A protein surface crowded with arginine and lysine poses a problem of compensation. A binder must strip water from charged groups and replace it with well-placed partners, while also fitting the aromatic and aliphatic side chains between them. The site studied here was such a surface, formed by helices and loops of the Clostridium integrase/recombinase XerD, and the binder was a 118-residue nanobody. All structures and binding outcomes were computed, and none was measured.

Target sequence: MRKKLSMNKSNTMTFAMGFEEYIDNCKVRNLRSATIKRYKESINTIYKFIDSSTPLEELAKDTLDKFVINCKENLKINDVILHTYLRELKTLMYYFMRCDYIPTFKIQLTKVNKKPVETYTDG

Starting nanobody: QVKLEESGGGLVQAGGSLRLSCAASGSTSDIDSMGWFRQAPGKEREFVADIEWDDDITYYADSVKGRFTIYRDNYKNTVYLQMNSLKPEDTAVYYCNAIIMYSVGEYWGQGTQVTVSS

Residues were numbered sequentially along each chain, without an antibody numbering scheme. Each step altered the parent sequence, meaning the best design up to that point.

## Step 1: S33->D

Binder S33, in CDR1, only grazed target K90. The prediction was that S33->D might render the binder more potent than the parent sequence. The aspartate formed a salt bridge with K90, probably giving this cation a better partner than a hydroxyl could. Elsewhere, binder F47 settled against target R87 and binder E52 gained hydrogen bonds to target T110 and the L109 backbone, although binder Y102 lost its packing on target Y94. The change was carried forward.

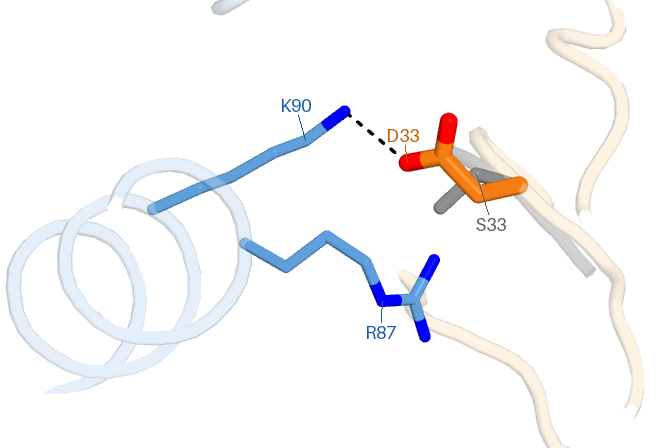
S33->D near target R87 and K90, with the old side chain gray, the new one orange and target residues blue. Throughout, dashed lines are the polar contacts of just the one model drawn; only those that persist from model to model count as bonds in the text.

## Step 2: V104->D

Binder V104, in CDR3, lay against target R29 and R98 and hydrogen-bonded to R29 through its backbone. Predicted binding after V104->D was reduced, tentatively. The aspartate kept these contacts and added a salt bridge with R98, so the local chemistry did not explain the result. The cost may have arisen elsewhere, as binder F47, D50 and E52 lost contacts with target R87, H83 and T110, respectively. The parent sequence was retained.

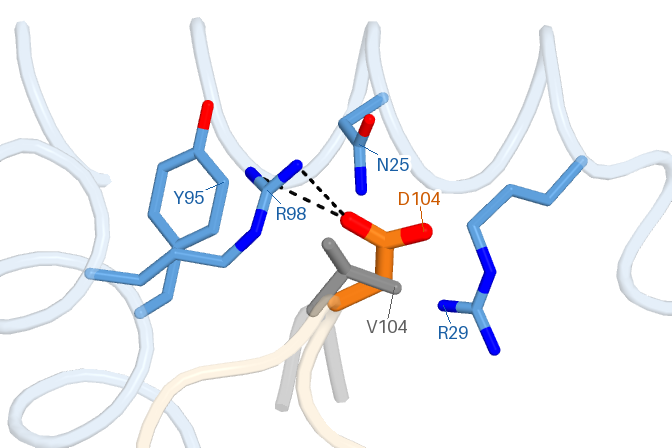
V104->D with target N25, R29, Y95 and R98.

## Step 3: I99->H

Binder I99, in CDR3, packed against target R87, K90 and Y94. When I99->H was applied, predicted binding went down sharply, and the change was discarded. The variant could not be placed on the target with confidence. Isoleucine plausibly suited the tyrosine ring and the hydrocarbon stems of the basic residues better than a flat, polar imidazole did.

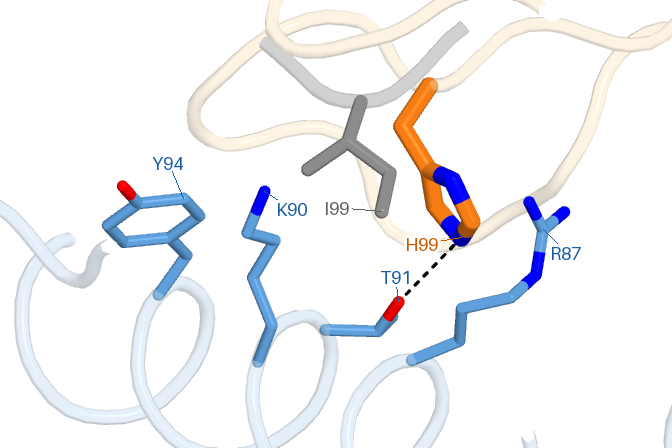
I99->H with target R87, K90, T91 and Y94.

## Step 4: D50->S

Binder D50, in CDR2, formed a salt bridge with target R87 and both packed against and hydrogen-bonded to target H83. The change D50->S left the binder's predicted hold far looser, and it was not kept. No reliable bound arrangement emerged. Serine is shorter and uncharged, and probably could not stand in for a carboxylate that served both target residues at once.

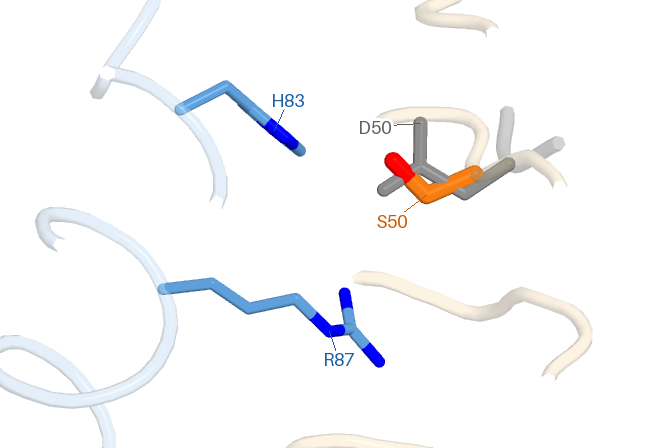
D50->S beside target H83 and R87.

## Step 5: D55->Y

Binder D55, in CDR2, made only glancing contact with target T110. As a variant of the parent sequence, D55->Y was predicted to be a weaker binder and was set aside. The tyrosine packed on target Q108, but binder E52 lost its hydrogen bond to target T110, binder Y59 its bond to the target D79 backbone, and binder F47 its packing on target R87. Accommodating the ring may have displaced more useful neighbours.

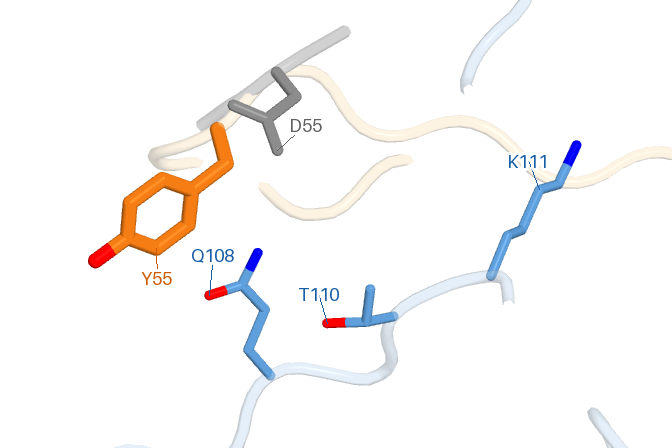
D55->Y with target Q108, T110 and K111.

## Step 6: D54->N and S103->K

Binder D54, in CDR2, formed a salt bridge with target K106, while S103, in CDR3, brushed target Y94, Y95 and R98. The calculation suggested that D54->N with S103->K might render the binder less potent, so neither was kept. N54 scarcely reached K106, K103 only skimmed R98, and the binder's F47 packing and Y59 hydrogen bond were again lost. Removing an acid and adding a base could each be unfavorable on this cationic surface, but their effects were not separated.

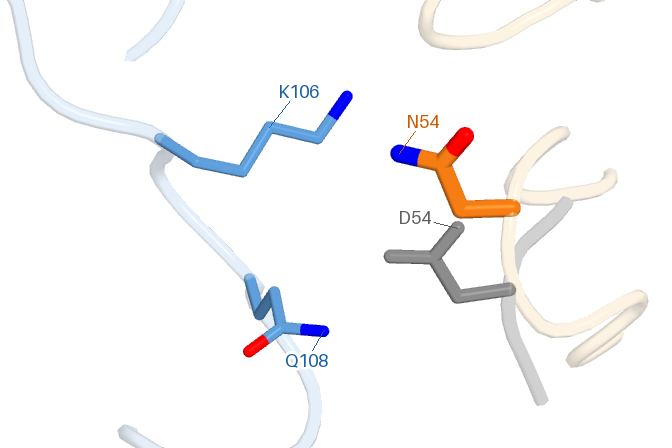
D54->N near target K106 and Q108.

## Step 7: I57->S

Binder I57, in CDR2, rested against target T110. Modelled binding after I57->S was improved, tentatively. Serine preserved the packing and added a hydrogen bond to T110, suggesting that a small hydroxyl matched this polar loop residue better than a branched hydrocarbon. Binder Y59 also gained a hydrogen bond to the target V80 backbone, and the backbone of binder V104 gained one to target N25. This variant became the parent sequence.

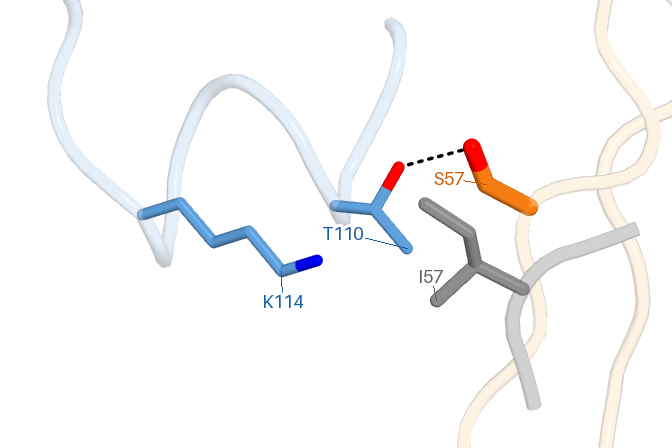
I57->S with target T110 and K114.

## Step 8: I100->V and V104->D

In CDR3, binder I100 lay at the fringe of target Y94. Binder V104 packed on target R29 and R98, with its backbone hydrogen-bonded to target N25 and R29. When I100->V and V104->D were applied together, predicted binding went up, and both were carried forward.

V100 remained marginal, whereas D104 kept the earlier contacts and added packing on N25 and a salt bridge with R98. That bridge had also formed in step 2, where the prediction worsened, so it was not a sufficient explanation. The smaller residue at 100, the serine now at 57, or both may have let the binder accommodate the aspartate. Neither change could be credited alone.

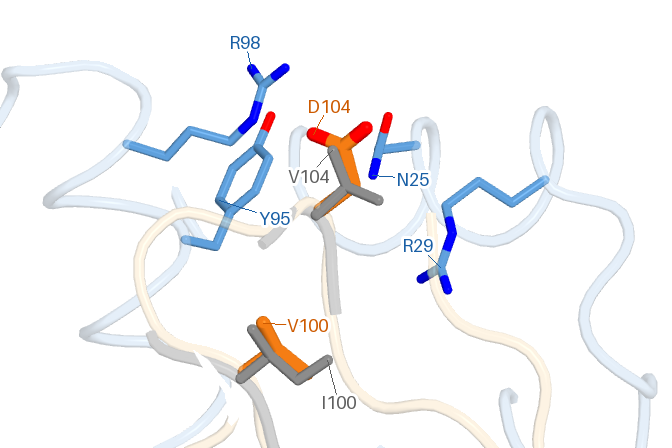
V104->D and I100->V, with target N25, R29, Y95 and R98.

## Step 9: D32->V

Binder D32, in CDR1, packed on target K90 and Y94, formed salt bridges with target K90 and K106, and hydrogen-bonded to Y94. The computed effect of D32->V was a looser hold, and the parent sequence stood. Valine retained only the packing on Y94, and binder E52, I99 and M101 lost contacts with target T110, R87 and F105, respectively. A nonpolar group of similar size apparently could not replace a carboxylate between two lysines.

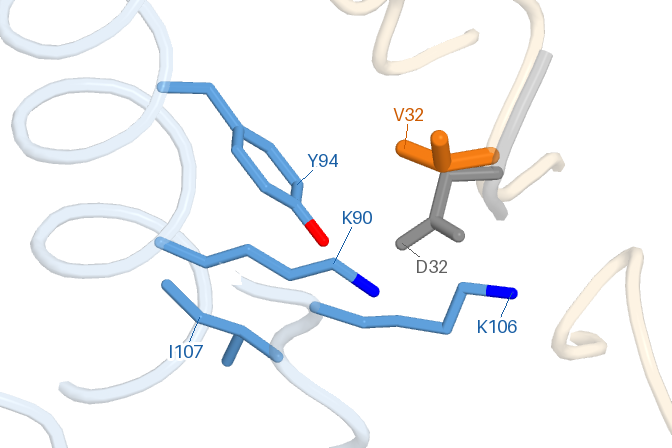
D32->V with target K90, Y94, K106 and I107.

## Step 10: Y59->W and G105->Y

Binder Y59, in CDR2, packed on target V80, H83 and K115 and hydrogen-bonded to the target D79 backbone. Binder G105, in CDR3, lightly touched target Y22, R29 and T91. The variant carrying Y59->W and G105->Y was predicted to be a much weaker binder than the parent sequence and was dropped.

W59 spread over target D79, H83, L86, L109, T110 and N113 but lacked the hydrogen bond. Y105 packed on target R29 and L31, and binder D104 gained a salt bridge with R29. However, binder F47 and D50 no longer packed on target R87, nor binder E52 on target L109. Either large ring may have pried the central contacts apart.

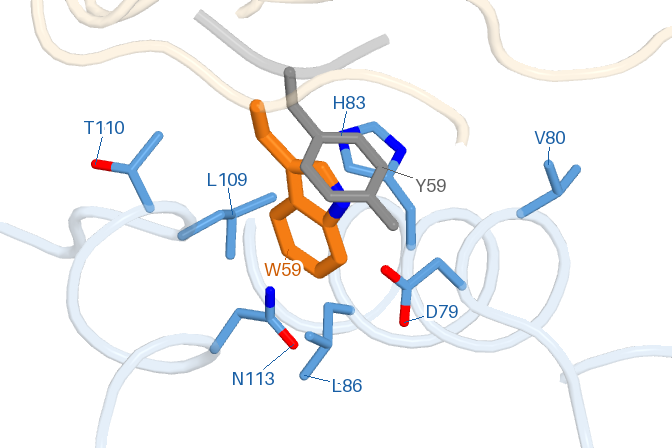
Y59->W among target D79, V80, H83, L86, L109, T110 and N113.

## Step 11: I99->D

Binder I99 still sat against target R87, K90 and Y94. The prediction indicated that I99->D might render the binder far less potent, and the change was rejected. No dependable model of the complex was obtained. Despite the neighbouring cations, this position seemed to call for nonpolar bulk, and a short carboxylate would have been costly to bury there.

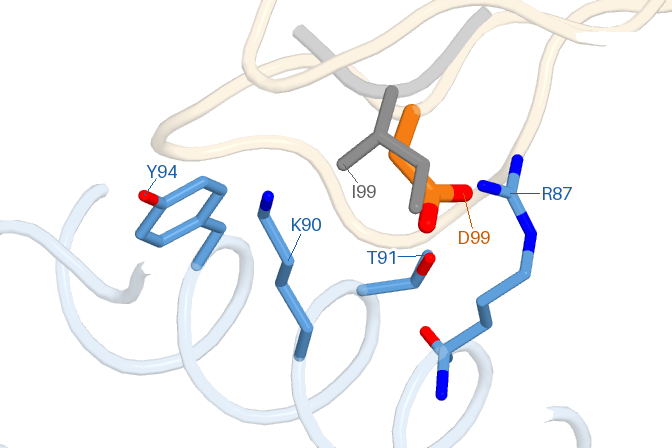
I99->D laid onto the pose of the parent sequence, with target R87, K90, T91 and Y94.

## Step 12: Y102->Q

Binder Y102, in CDR3, packed on target M97, R98 and T104 and hydrogen-bonded to T104. Predicted binding after Y102->Q was essentially unchanged, tentatively, so the parent sequence was retained. Glutamine reproduced both the packing and the hydrogen bond, suggesting that the aromatic ring was dispensable here.

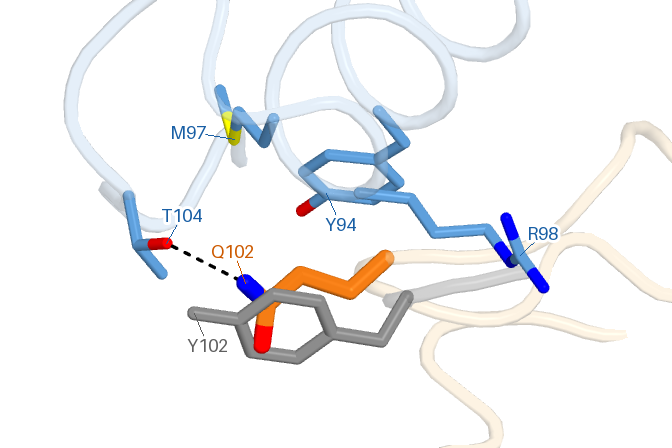
Y102->Q with target Y94, M97, R98 and T104.

## Step 13: I99->V

Binder I99 spanned target R87, K90 and Y94. When I99->V shortened it by one carbon, predicted binding went down steeply, and isoleucine was kept. Valine reached K90 and Y94 but not R87. Binder E52 also lost its hydrogen bond to target T110, and binder Y59 its contacts with target D79 and V80. Nonpolar character was apparently insufficient without the length to reach R87.

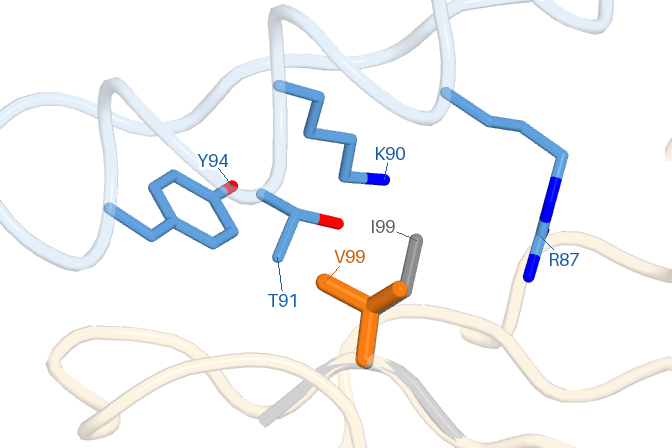
I99->V with target R87, K90, T91 and Y94.

## Step 14: Y59->P and G105->M

Binder Y59 bonded to the target D79 backbone and lay against target V80, H83 and K115, while binder G105 had only faint contact with target Y22, R29 and T91. Together, Y59->P and G105->M made the modelled hold far looser, and neither was adopted. P59 packed only on H83, and M105 on R29. The binder shifted on the target, with its F47 no longer packing on target R87 and its D50 on neither H83 nor R87. Loss of the ring, crowding at 105 or both could have caused this.

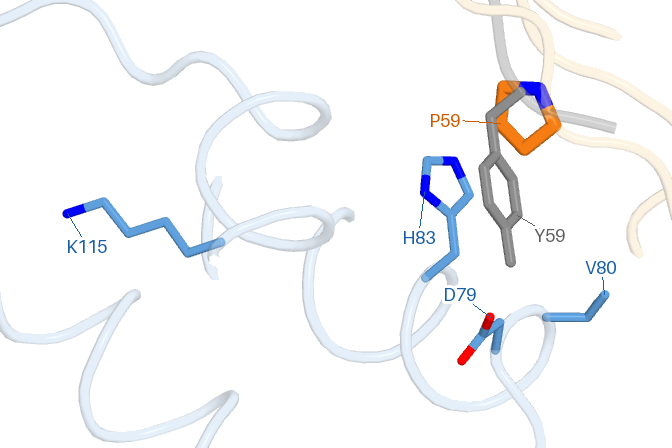
Y59->P with target D79, V80, H83 and K115.

## Step 15: Y59->L

The ring of binder Y59 covered target V80, H83 and K115, and the residue hydrogen-bonded to the target D79 backbone. As a variant of the parent sequence, Y59->L was expected to be a weaker binder and was not pursued. Leucine retained only H83, probably because it lacked both the reach and the hydroxyl of tyrosine. A new backbone hydrogen bond from binder Y102 to target R98 apparently did not compensate.

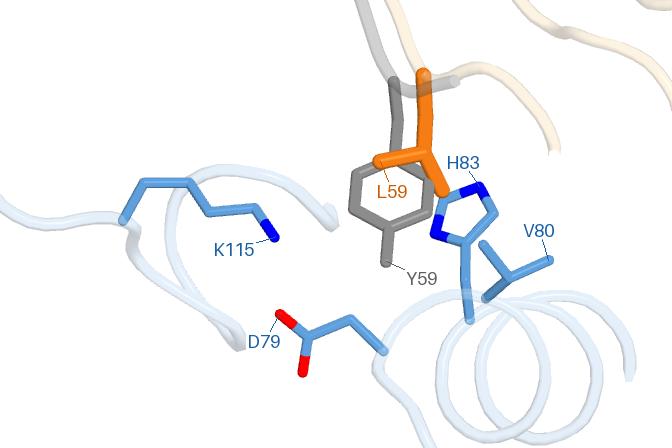
Y59->L with target D79, V80, H83 and K115.

## Step 16: E52->G

Binder E52, in CDR2, formed a salt bridge with target K90, packed on target Q108 and L109, and hydrogen-bonded to target T110 and the L109 backbone. The calculation suggested that E52->G might render the binder less potent, and glutamate was retained. Glycine made no consistent contact with the target. The long acidic side chain had probably been useful because it linked the helix bearing K90 with the stretch from Q108 to T110.

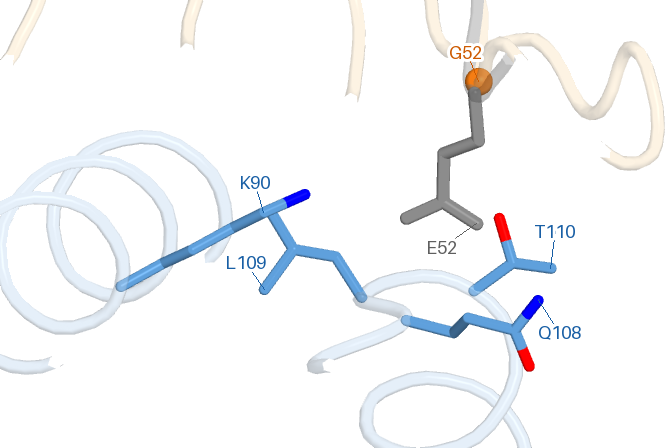
E52->G with target K90, Q108, L109 and T110.

## Step 17: Y59->P

Binder Y59 engaged the target D79 backbone along with target V80, H83 and K115. Computed binding after Y59->P alone was reduced, tentatively, and the parent sequence stood. Like leucine, proline kept only the packing on H83, although binder D55 gained a hydrogen bond to target T110. The penalty was milder than in step 14, implying that G105->M had added to the loss there.

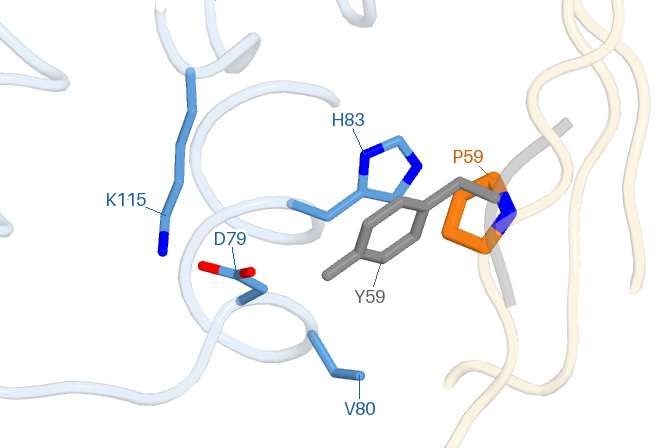
Y59->P beside target D79, V80, H83 and K115.

## Step 18: I99->H

Binder I99 packed on target R87, K90 and Y94, now in a parent sequence that had acquired S57, V100 and D104 since step 3. When I99->H was applied in this background, predicted binding again went down sharply, and the change was discarded.

This time a bound arrangement was obtained. Histidine kept the packing and added contact with target T91, including a hydrogen bond, while binder D104 and E106 gained salt bridges with target R29 and R38, respectively. However, binder D50 lost its hydrogen bond to target H83 and its packing on H83 and R87. The imidazole may have fitted only at the expense of this more important cluster.

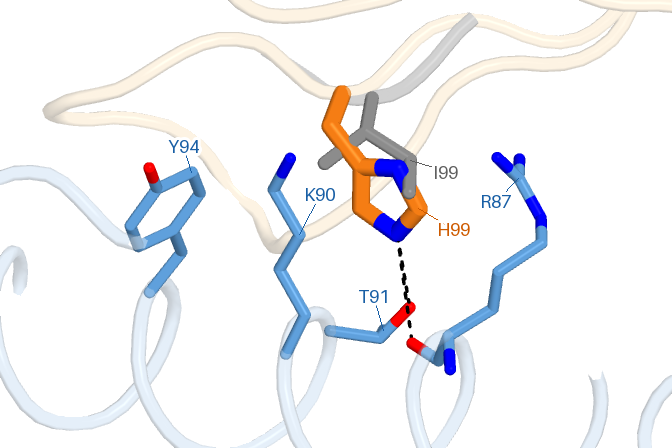
I99->H among target R87, K90, T91 and Y94.

## The resulting design

The best design overall was that of step 8, carrying S33->D, I57->S, I100->V and V104->D. It was predicted to bind far better than the starting nanobody, with moderate confidence in the modelled interface.

Final nanobody: QVKLEESGGGLVQAGGSLRLSCAASGSTSDIDDMGWFRQAPGKEREFVADIEWDDDSTYYADSVKGRFTIYRDNYKNTVYLQMNSLKPEDTAVYYCNAIVMYSDGEYWGQGTQVTVSS

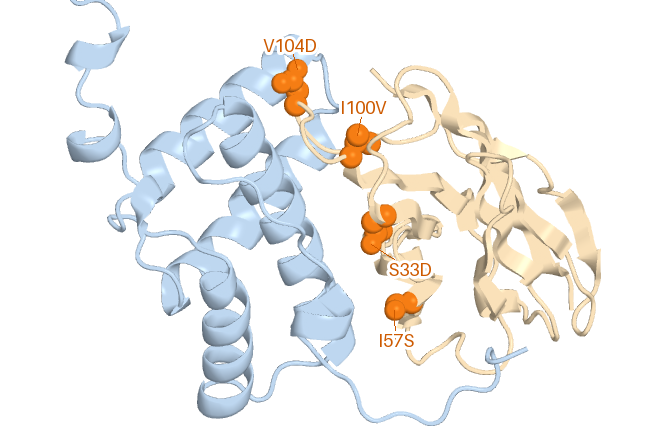
The whole final complex, with the target pale blue, the binder pale orange and side chains that differ from the start as orange spheres.

## What the predictions favored

The predictions favored a set of binder acids around target R87 and K90. D50 served target H83 and R87, D33 paired with R87 and K90, D32 engaged target K90, Y94 and K106, and E52 linked K90 to target L109 and T110. Beside these acids, binder position 99 needed the length and nonpolar shape of isoleucine, for which histidine, aspartate and valine were all poor substitutes.

Further out, the models preferred tyrosine at binder 59, for its packing and its bond to the target D79 backbone, and serine at binder 57, facing target T110. Binder 102 accepted glutamine as readily as tyrosine. Aspartate at binder 104, facing target R98, was favored only in the company of S57 and V100.

The predictions argued against removing the central acids, adding a large ring at binder 55 and, less certainly, enlarging binder G105. New contacts were a poor guide when they came at the cost of those around target H83, R87 and T110.